A helical protein surface that mixes aromatic and aliphatic side chains with charged ones poses a problem of balance: a binder has to cover the nonpolar parts without leaving buried charges unpaired. The site here, rich in tryptophan, leucine, arginine and glutamate, belongs to a BetI-type transcriptional repressor C-terminal domain-containing protein from Streptomycetaceae. The binder is a nanobody.

Target: MLSRQVPARERLDAFVDLYLPDGHRDPRWTLWLEVWNRSTTADDETRVRQRELELAWHRDLVALLAEGISRGEFRAVDADRFAVRTRALLDGFGTYLVVGLPGIDREQVLGHVGEHLDTSLLPASSI

Starting nanobody: QVQLQESGGGLVQAGGSLRLSCAASGSDINFIVMGWYRQAPGKQRELVAHSVSEDNTDYADSVKGRFTISRDNAKNTVYLQMNSLKPEDTAVYYCNAEEPPPGRRDSDYWGQGTQVTVSS

This is the structural model for those sequences.
Amino acid sequence: MLSRQVPARERLDAFVDLYLPDGHRDPRWTLWLEVWNRSTTADDETRVRQRELELAWHRDLVALLAEGISRGEFRAVDADRFAVRTRALLDGFGTYLVVGLPGIDREQVLGHVGEHLDTSLLPASSI
Amino acid sequence: QVQLQESGGGLVQAGGSLRLSCAASGSDINFIVMGWYRQAPGKQRELVAHSVSEDNTDYADSVKGRFTISRDNAKNTVYLQMNSLKPEDTAVYYCNAEEPPPGRRDSDYWGQGTQVTVSS
């Protein structure tokens, strides 16, 4: 058991940091977008691979949310539905970073995601 | 679990050419960012080239126009064609594999390395 007494909110920050690209032309994220594109053409192997990657991320995020809820660190939300919305947000911002949209950088994106997590998950007394 | 085996290194005269190979097993390179790095004695490991896909490649400035990364998906192998070699290209060359957005840092895989020595 490698369990530590790290606040769930900090563990979410680590998850977000790992999920998002480093920036413009991040090679792993560029490949991710190519995999998404391939999936639109109904290549069964590509669709299976994409689903595997998405499911792994989803499961990890749900587990982090569920733990924070069980510890009373997060509001009691539907972890699965919350994870769907959060991953959509991360995918959108990740795309902005990888394509290099002017005026959007990694620090700004982390700020946006952080605000989402704070306002949606933390008890009112923590704000 | 990806395993990588480099080959093709050796001793070559300045101005010469070598082709490195990296055979991958355990995963399909169509879903992996493949790369070559090099490390000269006393220096940090540096990027030489990335291949995101067959048509999406990038190179370090020091090797642009001289080195070409390519793939053979049927053999699950990536190559580095090195032309117009210079003594400063002398290094151990490492093959690297990175899966798309990793949930963990340990999703990076490395070969054992192959020595390239360019004599003047």
């Amino acid at each position: 058991m490698l369990s530590r007494q790290v606040p769930a909110r900090e563990r979410l920050d680590a998850f977000v940091d790992l999920y998002l690209p480093d920036g413009h032309r991040d090679p792993r994220w560029t490949l991710w977008l190519e995999v998404w594109n391939r999936s639109t053409t109904a290549d069964d192997e590509t669709r299976v691979r994409q689903r595997e990657l998405e499911l792994a991320w989803h499961r990890d995020l749900v587990a982090l949310l569920a733990e924070g809820i069980s510890r009373g660190e997060f509001r009691a939300v539907d972890a699965d539905r919350f994870a769907v919305r959060t991953r959509a947000l991360l995918d959108g911002f990740g795309t902005y970073l990888v394509v290099g949209l002017p005026g959007i950088d990694r620090e700004q994106v982390l700020g946006h995601v952080g605000e989402h997590l704070d306002t949606s998950l933390l008890p009112a007394s923590s704000i | 679990q990806v395993q990588l085996q480099e080959s093709g290194g050796g001793l070559v005269q300045a101005g010469g050419s070598l082709r490195l190979s990296c055979a991958a097993s355990g995963s399909d390179i169509n879903f992996i960012v493949m790369g070559w790095y090099r490390q000269a004695p006393g220096k940090q490991r540096e990027l030489v080239a990335h291949s995101v896909s067959e048509d999406n490649t990038d190179y370090a400035d020091s090797v642009k126009g001289r080195f070409t990364i390519s793939r053979d998906n049927a053999k699950n192998t990536v190559y580095l064609q090195m032309n117009s070699l210079k003594p400063e290209d002398t290094a151990v060359y490492y093959c690297n594999a990175e899966e798309p957005p990793p949930g963990r840092r340990d999703s990076d895989y490395w070969g054992q390395g192959t020595q390239v020595t360019v004599s003047s």

All structures are computed, and every effect on binding is judged from those models rather than measured. Numbering runs sequentially along each chain, not by an antibody scheme. Mutations are always in the nanobody, and each mutant is compared with the template, the best design so far.

## Mutant 1: position 102

Pro102→Gly in CDR3 is predicted to leave binding about the same. The proline only grazes target Leu18 and Trp57, and glycine grazes Leu53 and Trp57, so there appears to be little packing to lose. The starting design remains the template.

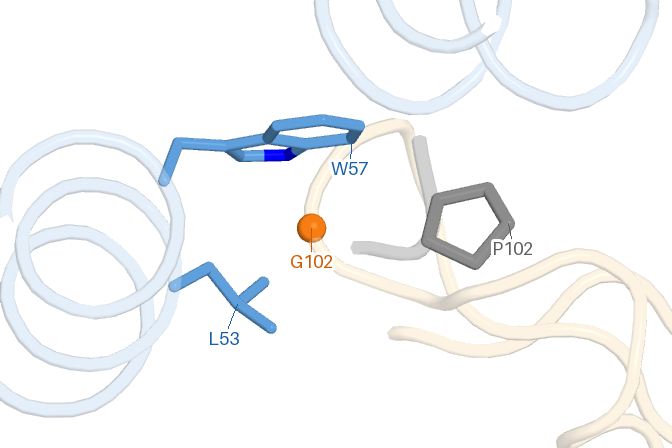
Pro102→Gly near target Leu53 and Trp57, with the old binder laid onto the new pose; the old side chain is gray, the new one orange and target residues blue. Only one of the repeated predictions is pictured each time, with dashes for its possible hydrogen bonds; the text counts only contacts that most of the models share.

## Mutant 2: positions 31, 52, 53

With Phe31→Trp in CDR1 and Val52→Leu and Ser53→Ile in CDR2, the nanobody is predicted to bind worse. In the template, Phe31 rests against target Glu45, Thr46 and Arg49, Val52 against target Pro27, Thr30 and Leu31, and Ser53 hydrogen-bonds to target Glu34. Isoleucine cannot make that bond and all three replacements are bulkier, but the mutant has no reliable pose in which to check either explanation.

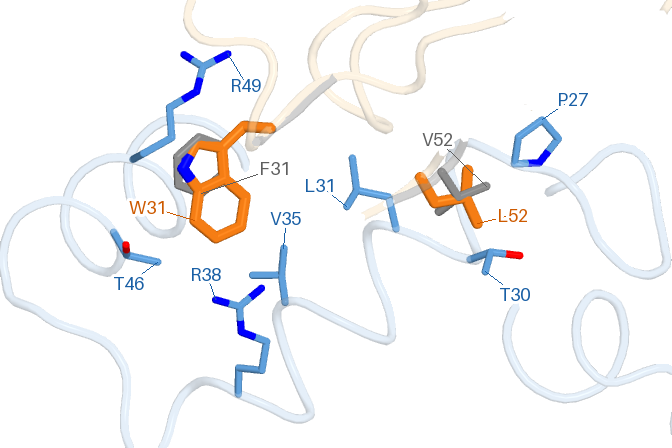
Phe31→Trp and Val52→Leu with target Pro27, Thr30, Leu31, Thr46 and Arg49.

## Mutant 3: positions 53, 102, 104

Ser53→Glu, Pro102→Ala and Arg104→Pro are together computed to be unfavorable. Their placement is uncertain. The two CDR3 residues had little contact to lose, while Glu53 would replace the hydrogen-bond partner of target Glu34 with a like charge, a plausible but unisolated cause.

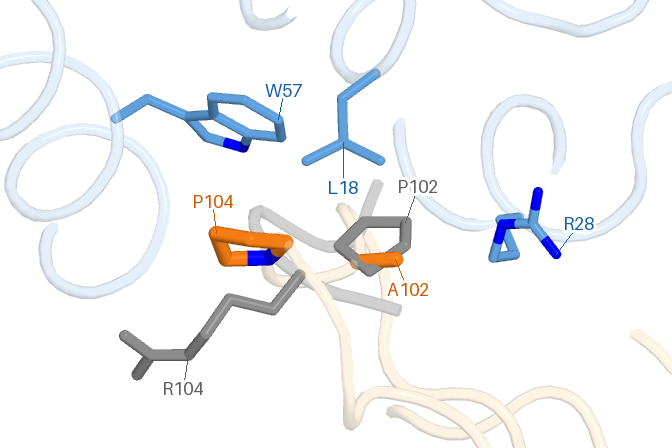
Arg104→Pro and Pro102→Ala, laid onto the earlier pose, near target Leu18, Arg28 and Trp57.

## Mutant 4: positions 32, 98

The pair Ile32→Leu in CDR1 and Glu98→Leu in CDR3 is predicted to bind more tightly. Residue 32 just brushes target Leu31 either way. Leu98 still lies against target Arg28 but gives up the salt bridge, and the backbone of binder Pro101 loses its hydrogen bond to target Trp57. Leucine may suit the hydrocarbon stem of the arginine, though these contacts do not account for the gain. Both mutations enter the template.

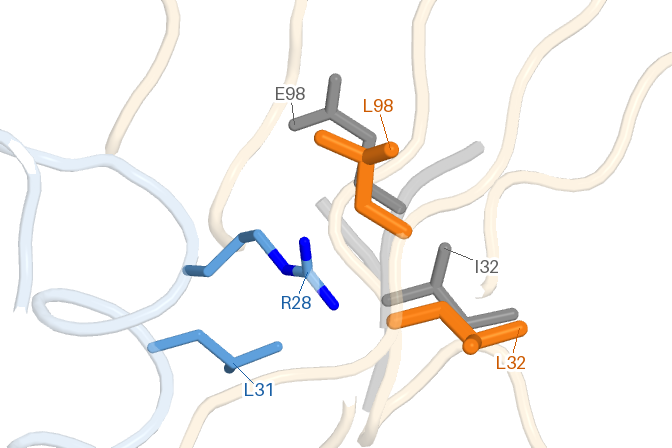
Glu98→Leu and Ile32→Leu beside target Arg28 and Leu31.

## Mutant 5: positions 27, 28

Predicted binding is essentially unchanged by Ser27→His and Asp28→Glu in CDR1. Histidine keeps the hydrogen bond to target Arg49 and adds packing, while glutamate leaves a negative charge near target Glu45. Neither is kept.

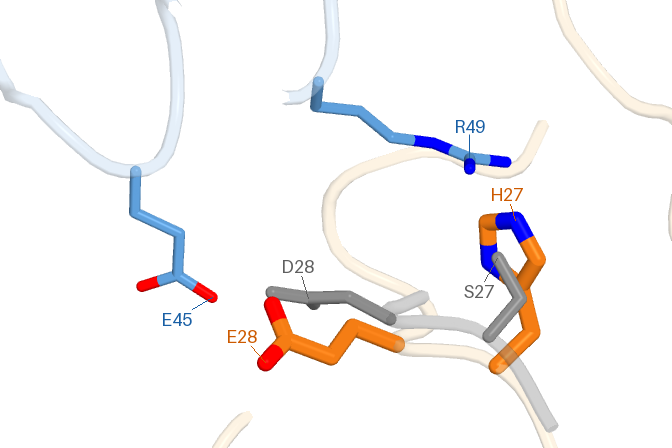
Ser27→His and Asp28→Glu with target Glu45 and Arg49.

## Mutant 6: positions 31, 102, 104

The mutant carrying Phe31→Ile, Pro102→Ser and Arg104→Val is predicted to bind much more weakly. In the current template, Phe31 contacts target Val35, Thr46 and Arg49, Pro102 now nestles against target Trp32, Glu54 and Trp57, and Arg104 lies on Trp57 and pairs with target Asp60. Losing two rings and a salt bridge could explain the drop, but no dependable pose emerges.

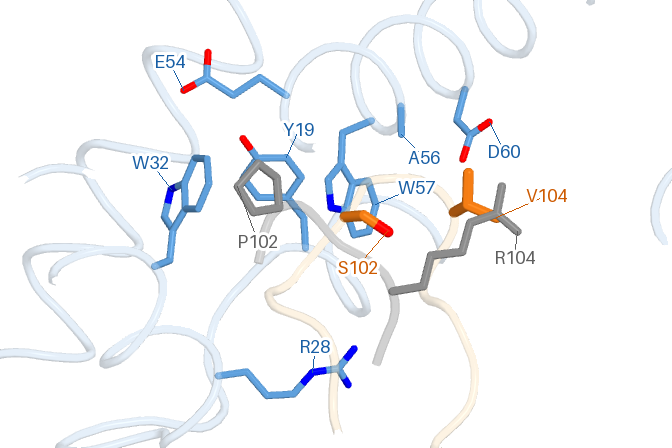
Pro102→Ser and Arg104→Val, laid onto the earlier pose, with target Trp32, Glu54, Trp57 and Asp60.

## Mutant 7: position 100

Pro100→Val in CDR3 is computed to be favorable. Valine retains the packing on target Leu31 and Trp32 and also reaches Arg28. Elsewhere, binder Phe31 gains target Gln50, binder Pro101 gains target Leu53, and binder Asp28 no longer crowds target Glu45. A branched nonpolar side chain seems to fit this patch well, and removing the proline ring may let the loop settle. Val100 is carried forward.

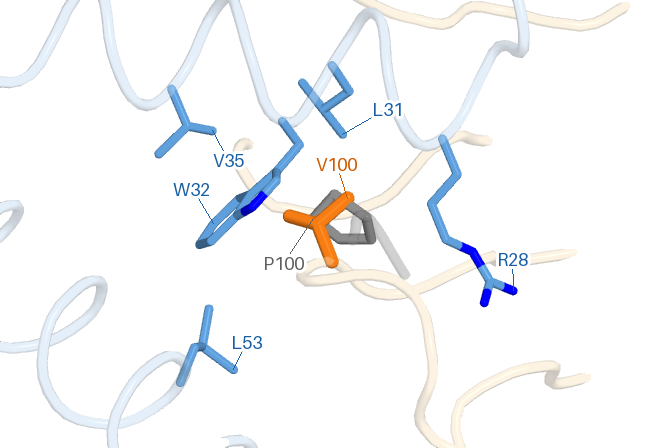
Pro100→Val among target Arg28, Leu31, Trp32, Val35 and Leu53.

## Mutant 8: positions 33, 100, 102

Combining Val33→Tyr in CDR1 with Val100→Lys and Pro102→Met gives a nanobody predicted to bind far worse. The model cannot place it with confidence. All three original residues sit on largely nonpolar surface: Val33 on target Pro27 and Leu31, Val100 on Leu31 and Trp32, and Pro102 on Tyr19, Trp29 and Trp32. Crowding or a buried lysine charge could be responsible.

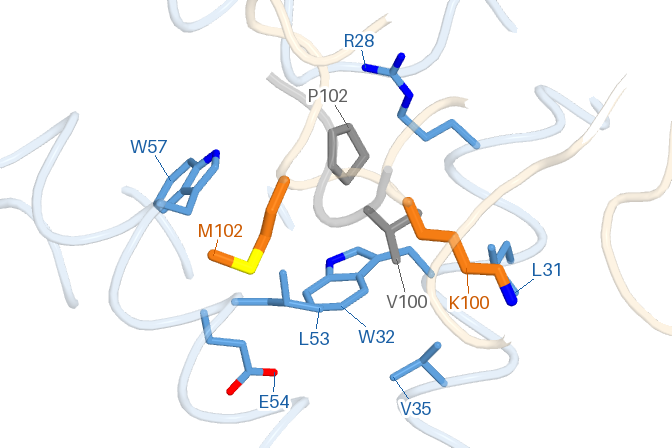
Pro102→Met and Val100→Lys, laid onto the earlier pose, with target Arg28, Leu31, Trp32 and Trp57.

## Mutant 9: positions 31, 100, 103

Phe31→Leu, Val100→Ser and Gly103→Lys are computed to be strongly unfavorable as a set. Leu31 of the binder keeps target Arg49 but loses Val35, Gln50 and Leu53. Ser100 holds only target Leu31, and Lys103, like the glycine, makes just glancing contact. Binder Pro101 and Pro102 also lose packing, so the likely cost is a general loss of nonpolar contact.

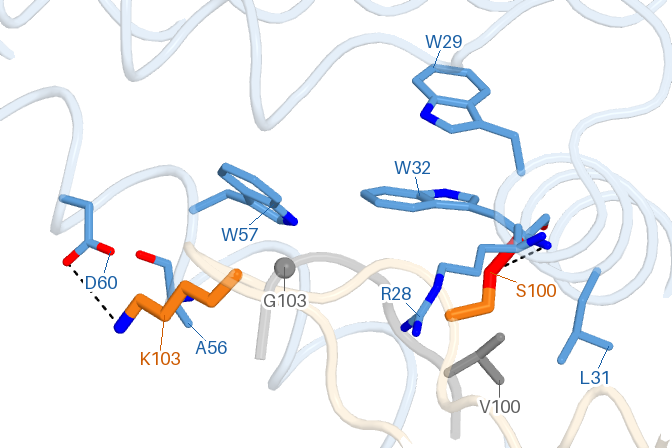
Gly103→Lys and Val100→Ser, with the old binder laid onto the new pose, near target Arg28, Leu31, Trp32 and Trp57.

## Mutant 10: positions 30, 98, 102

Much weaker binding is predicted for Asn30→Asp in CDR1 together with Leu98→Tyr and Pro102→Lys. Asn30 had only light contact, Leu98 lay against target Arg28, and Pro102 sat among the target's aromatic rings. Lysine looks ill suited to that setting, but the pose is too uncertain to assign a cause.

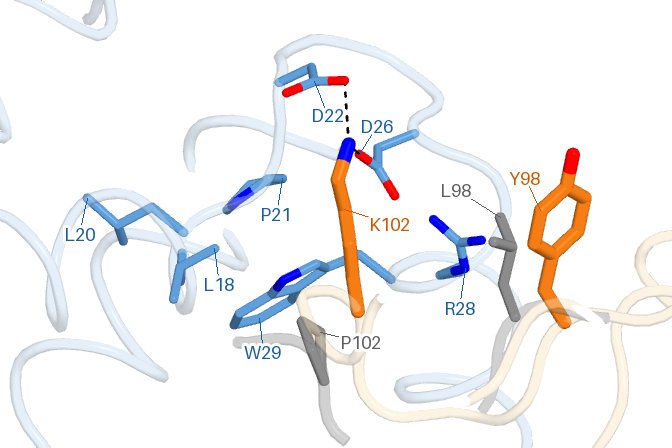
Pro102→Lys and Leu98→Tyr near target Leu18, Asp26, Arg28 and Trp29.

## Mutant 11: position 102

On its own, Pro102→Ala is predicted to bind far worse. Alanine keeps the backbone hydrogen bond to target Trp57 but loses the packing on Tyr19, Arg28, Trp29 and Trp32, and binder Arg104 comes away from target Ala56 and Trp57. Proline rings pack well on aromatic faces. Glycine was probably tolerated in mutant 1 because the proline had not yet settled into this pocket.

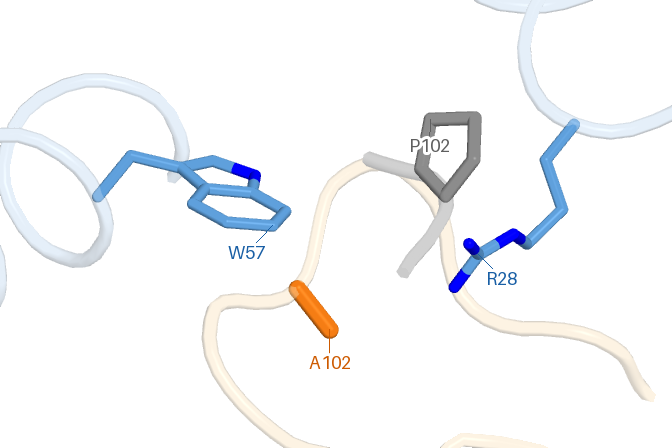
Pro102→Ala, with the old binder laid onto the new pose, beside target Arg28 and Trp57.

## Mutant 12: position 101

The neighboring mutation Pro101→Gly is predicted to bind better. Glycine forfeits the packing on target Trp32, Leu53 and Trp57, and binder Phe31 and Val100 shed some contact too. In exchange, binder Pro102 packs on Trp57, and the backbones of binder Glu99 and Gly103 hydrogen-bond to target Arg28 and Tyr19, respectively. Glycine's flexibility plausibly lets the whole loop fit more closely. This becomes the template.

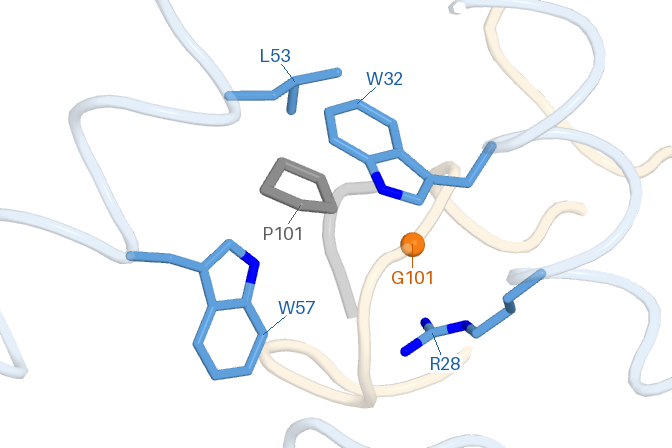
Pro101→Gly near target Arg28, Trp32, Leu53 and Trp57.

## Mutant 13: position 103

Gly103→Asn is computed to be neutral. Asparagine packs on target Leu18 and Arg28 and hydrogen-bonds to the latter, but the backbone bond to Tyr19 goes. Binder Arg104 gains a salt bridge to target Asp60 while binder Glu99 loses its own to target Arg49. The exchanges appear to cancel, and Gly103 stays.

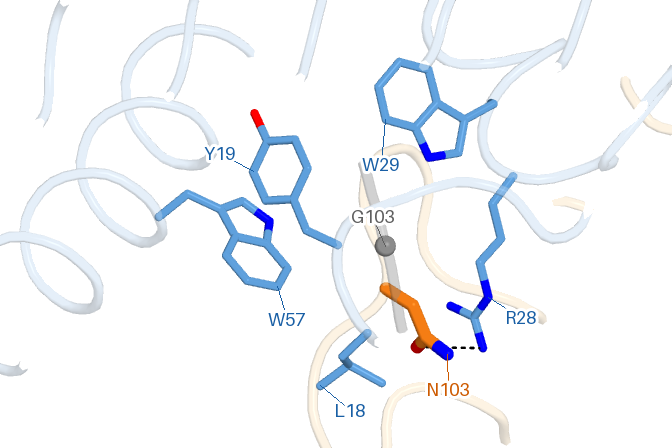
Gly103→Asn with target Leu18, Tyr19, Arg28, Trp29 and Trp57.

## Mutant 14: positions 100, 101

With Val100→Ala and Gly101→Ser, the nanobody is predicted to bind more weakly. Alanine touches target Leu31 but no longer Trp32. Serine gains a hydrogen bond to target Trp57, while binder Glu99 loses its backbone bond to target Arg28. Either the smaller side chain at 100 or the reduced freedom at 101 could be the cause.

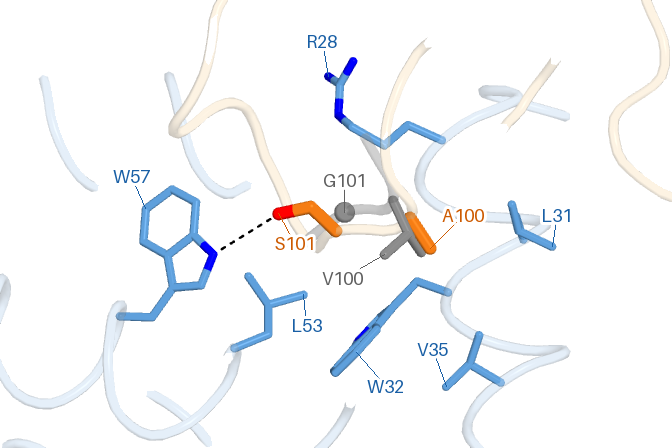
Val100→Ala and Gly101→Ser with target Arg28, Leu31, Trp32 and Trp57.

## Mutant 15: positions 30, 106, 107

Asn30→Met, with Asp106→Tyr and Ser107→Asp in CDR3, is predicted to bind more tightly. Residue 30 keeps its backbone hydrogen bond to target Arg38. The Tyr106 backbone now bonds to target Arg28, binder Gly103 loses its bond to that arginine, and Asp107 comes within light contact of it. The loop may wrap Arg28 better, but no one mutation can be credited. All three join the template.

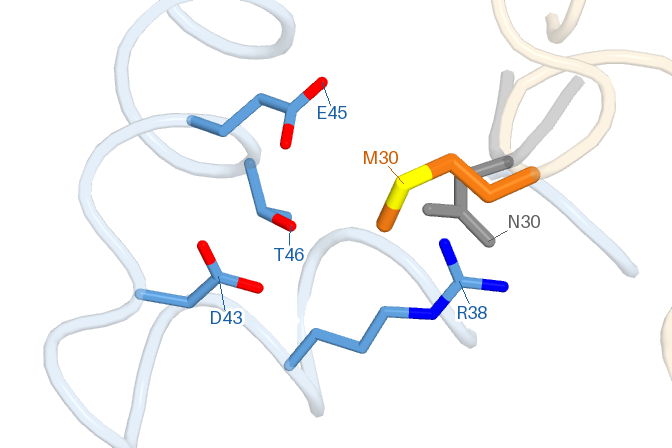
Asn30→Met near target Arg38, Asp43, Glu45 and Thr46.

## Mutant 16: position 33

Val33→Thr is computed to be unfavorable. Both residues sit against target Pro27 and Leu31 and are nearly the same shape. The likely cost is placing a hydroxyl, in place of a methyl, against nonpolar side chains. Valine stays.

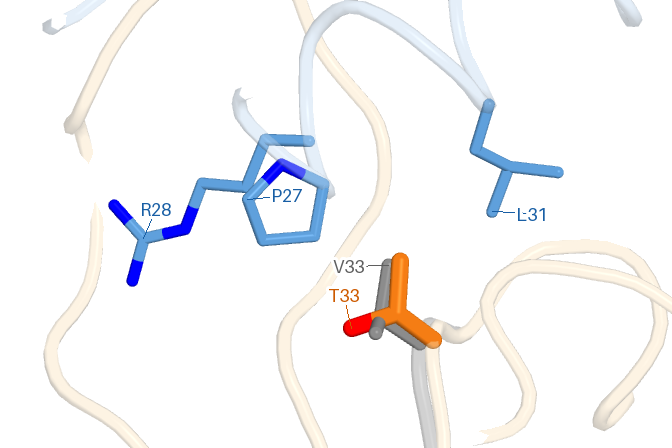
Val33→Thr beside target Pro27, Arg28 and Leu31.

## Mutant 17: position 28

Asp28→Asn makes no real difference to predicted binding. The aspartate, again close to target Glu45 in this template, gives way to an amide that hydrogen-bonds to it. As glutamate was also tolerated in mutant 5, charge here seems to matter little. The template is unchanged.

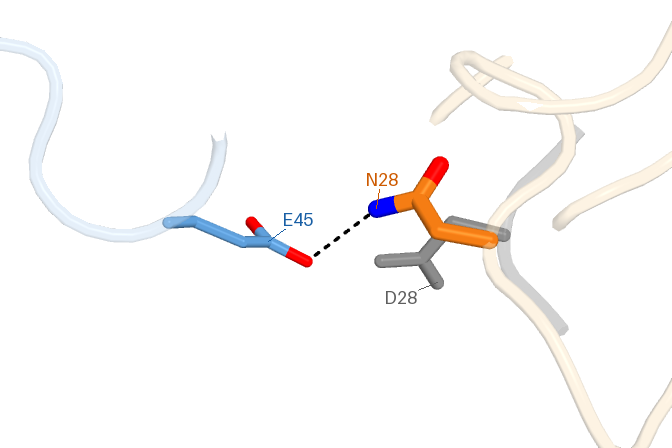
Asp28→Asn beside target Glu45.

## The resulting design

The best design is mutant 15, which carries Asn30→Met, Ile32→Leu, Glu98→Leu, Pro100→Val, Pro101→Gly, Asp106→Tyr and Ser107→Asp. It is predicted to bind far better than the starting nanobody, with a confidently modelled interface.

Final nanobody: QVQLQESGGGLVQAGGSLRLSCAASGSDIMFLVMGWYRQAPGKQRELVAHSVSEDNTDYADSVKGRFTISRDNAKNTVYLQMNSLKPEDTAVYYCNALEVGPGRRYDDYWGQGTQVTVSS

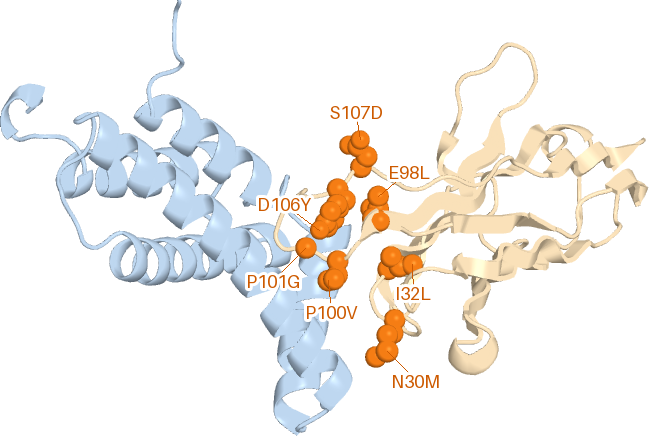
The whole final complex, with the target pale blue, the binder pale orange and side chains that differ from the start as orange spheres.

## What the target wants

The predictions favor compact nonpolar side chains at the center of the site: binder Pro102 among target Tyr19, Trp29, Trp32 and Trp57, Val100 on target Leu31 and Trp32, and Val33 on target Pro27 and Leu31. Glycine is preferred to proline at 101, apparently so that the CDR3 backbone can hydrogen-bond to the target. Binder Phe31, Val52 and Ser53, the last bonded to target Glu34, are best retained, although they were only replaced in combinations.

Around this core, target Arg28 is met by binder Leu98, loop backbone hydrogen bonds and a salt bridge from Asp108. Binder Glu99 pairs with target Arg49, and binder Arg105 with target Asp60.

The predictions argue against trimming Pro102 once it is seated and against a hydroxyl at 33. Less directly, they disfavor small or charged residues at 100 and long side chains at 102. An added polar contact at 28 or 103 brings no computed gain.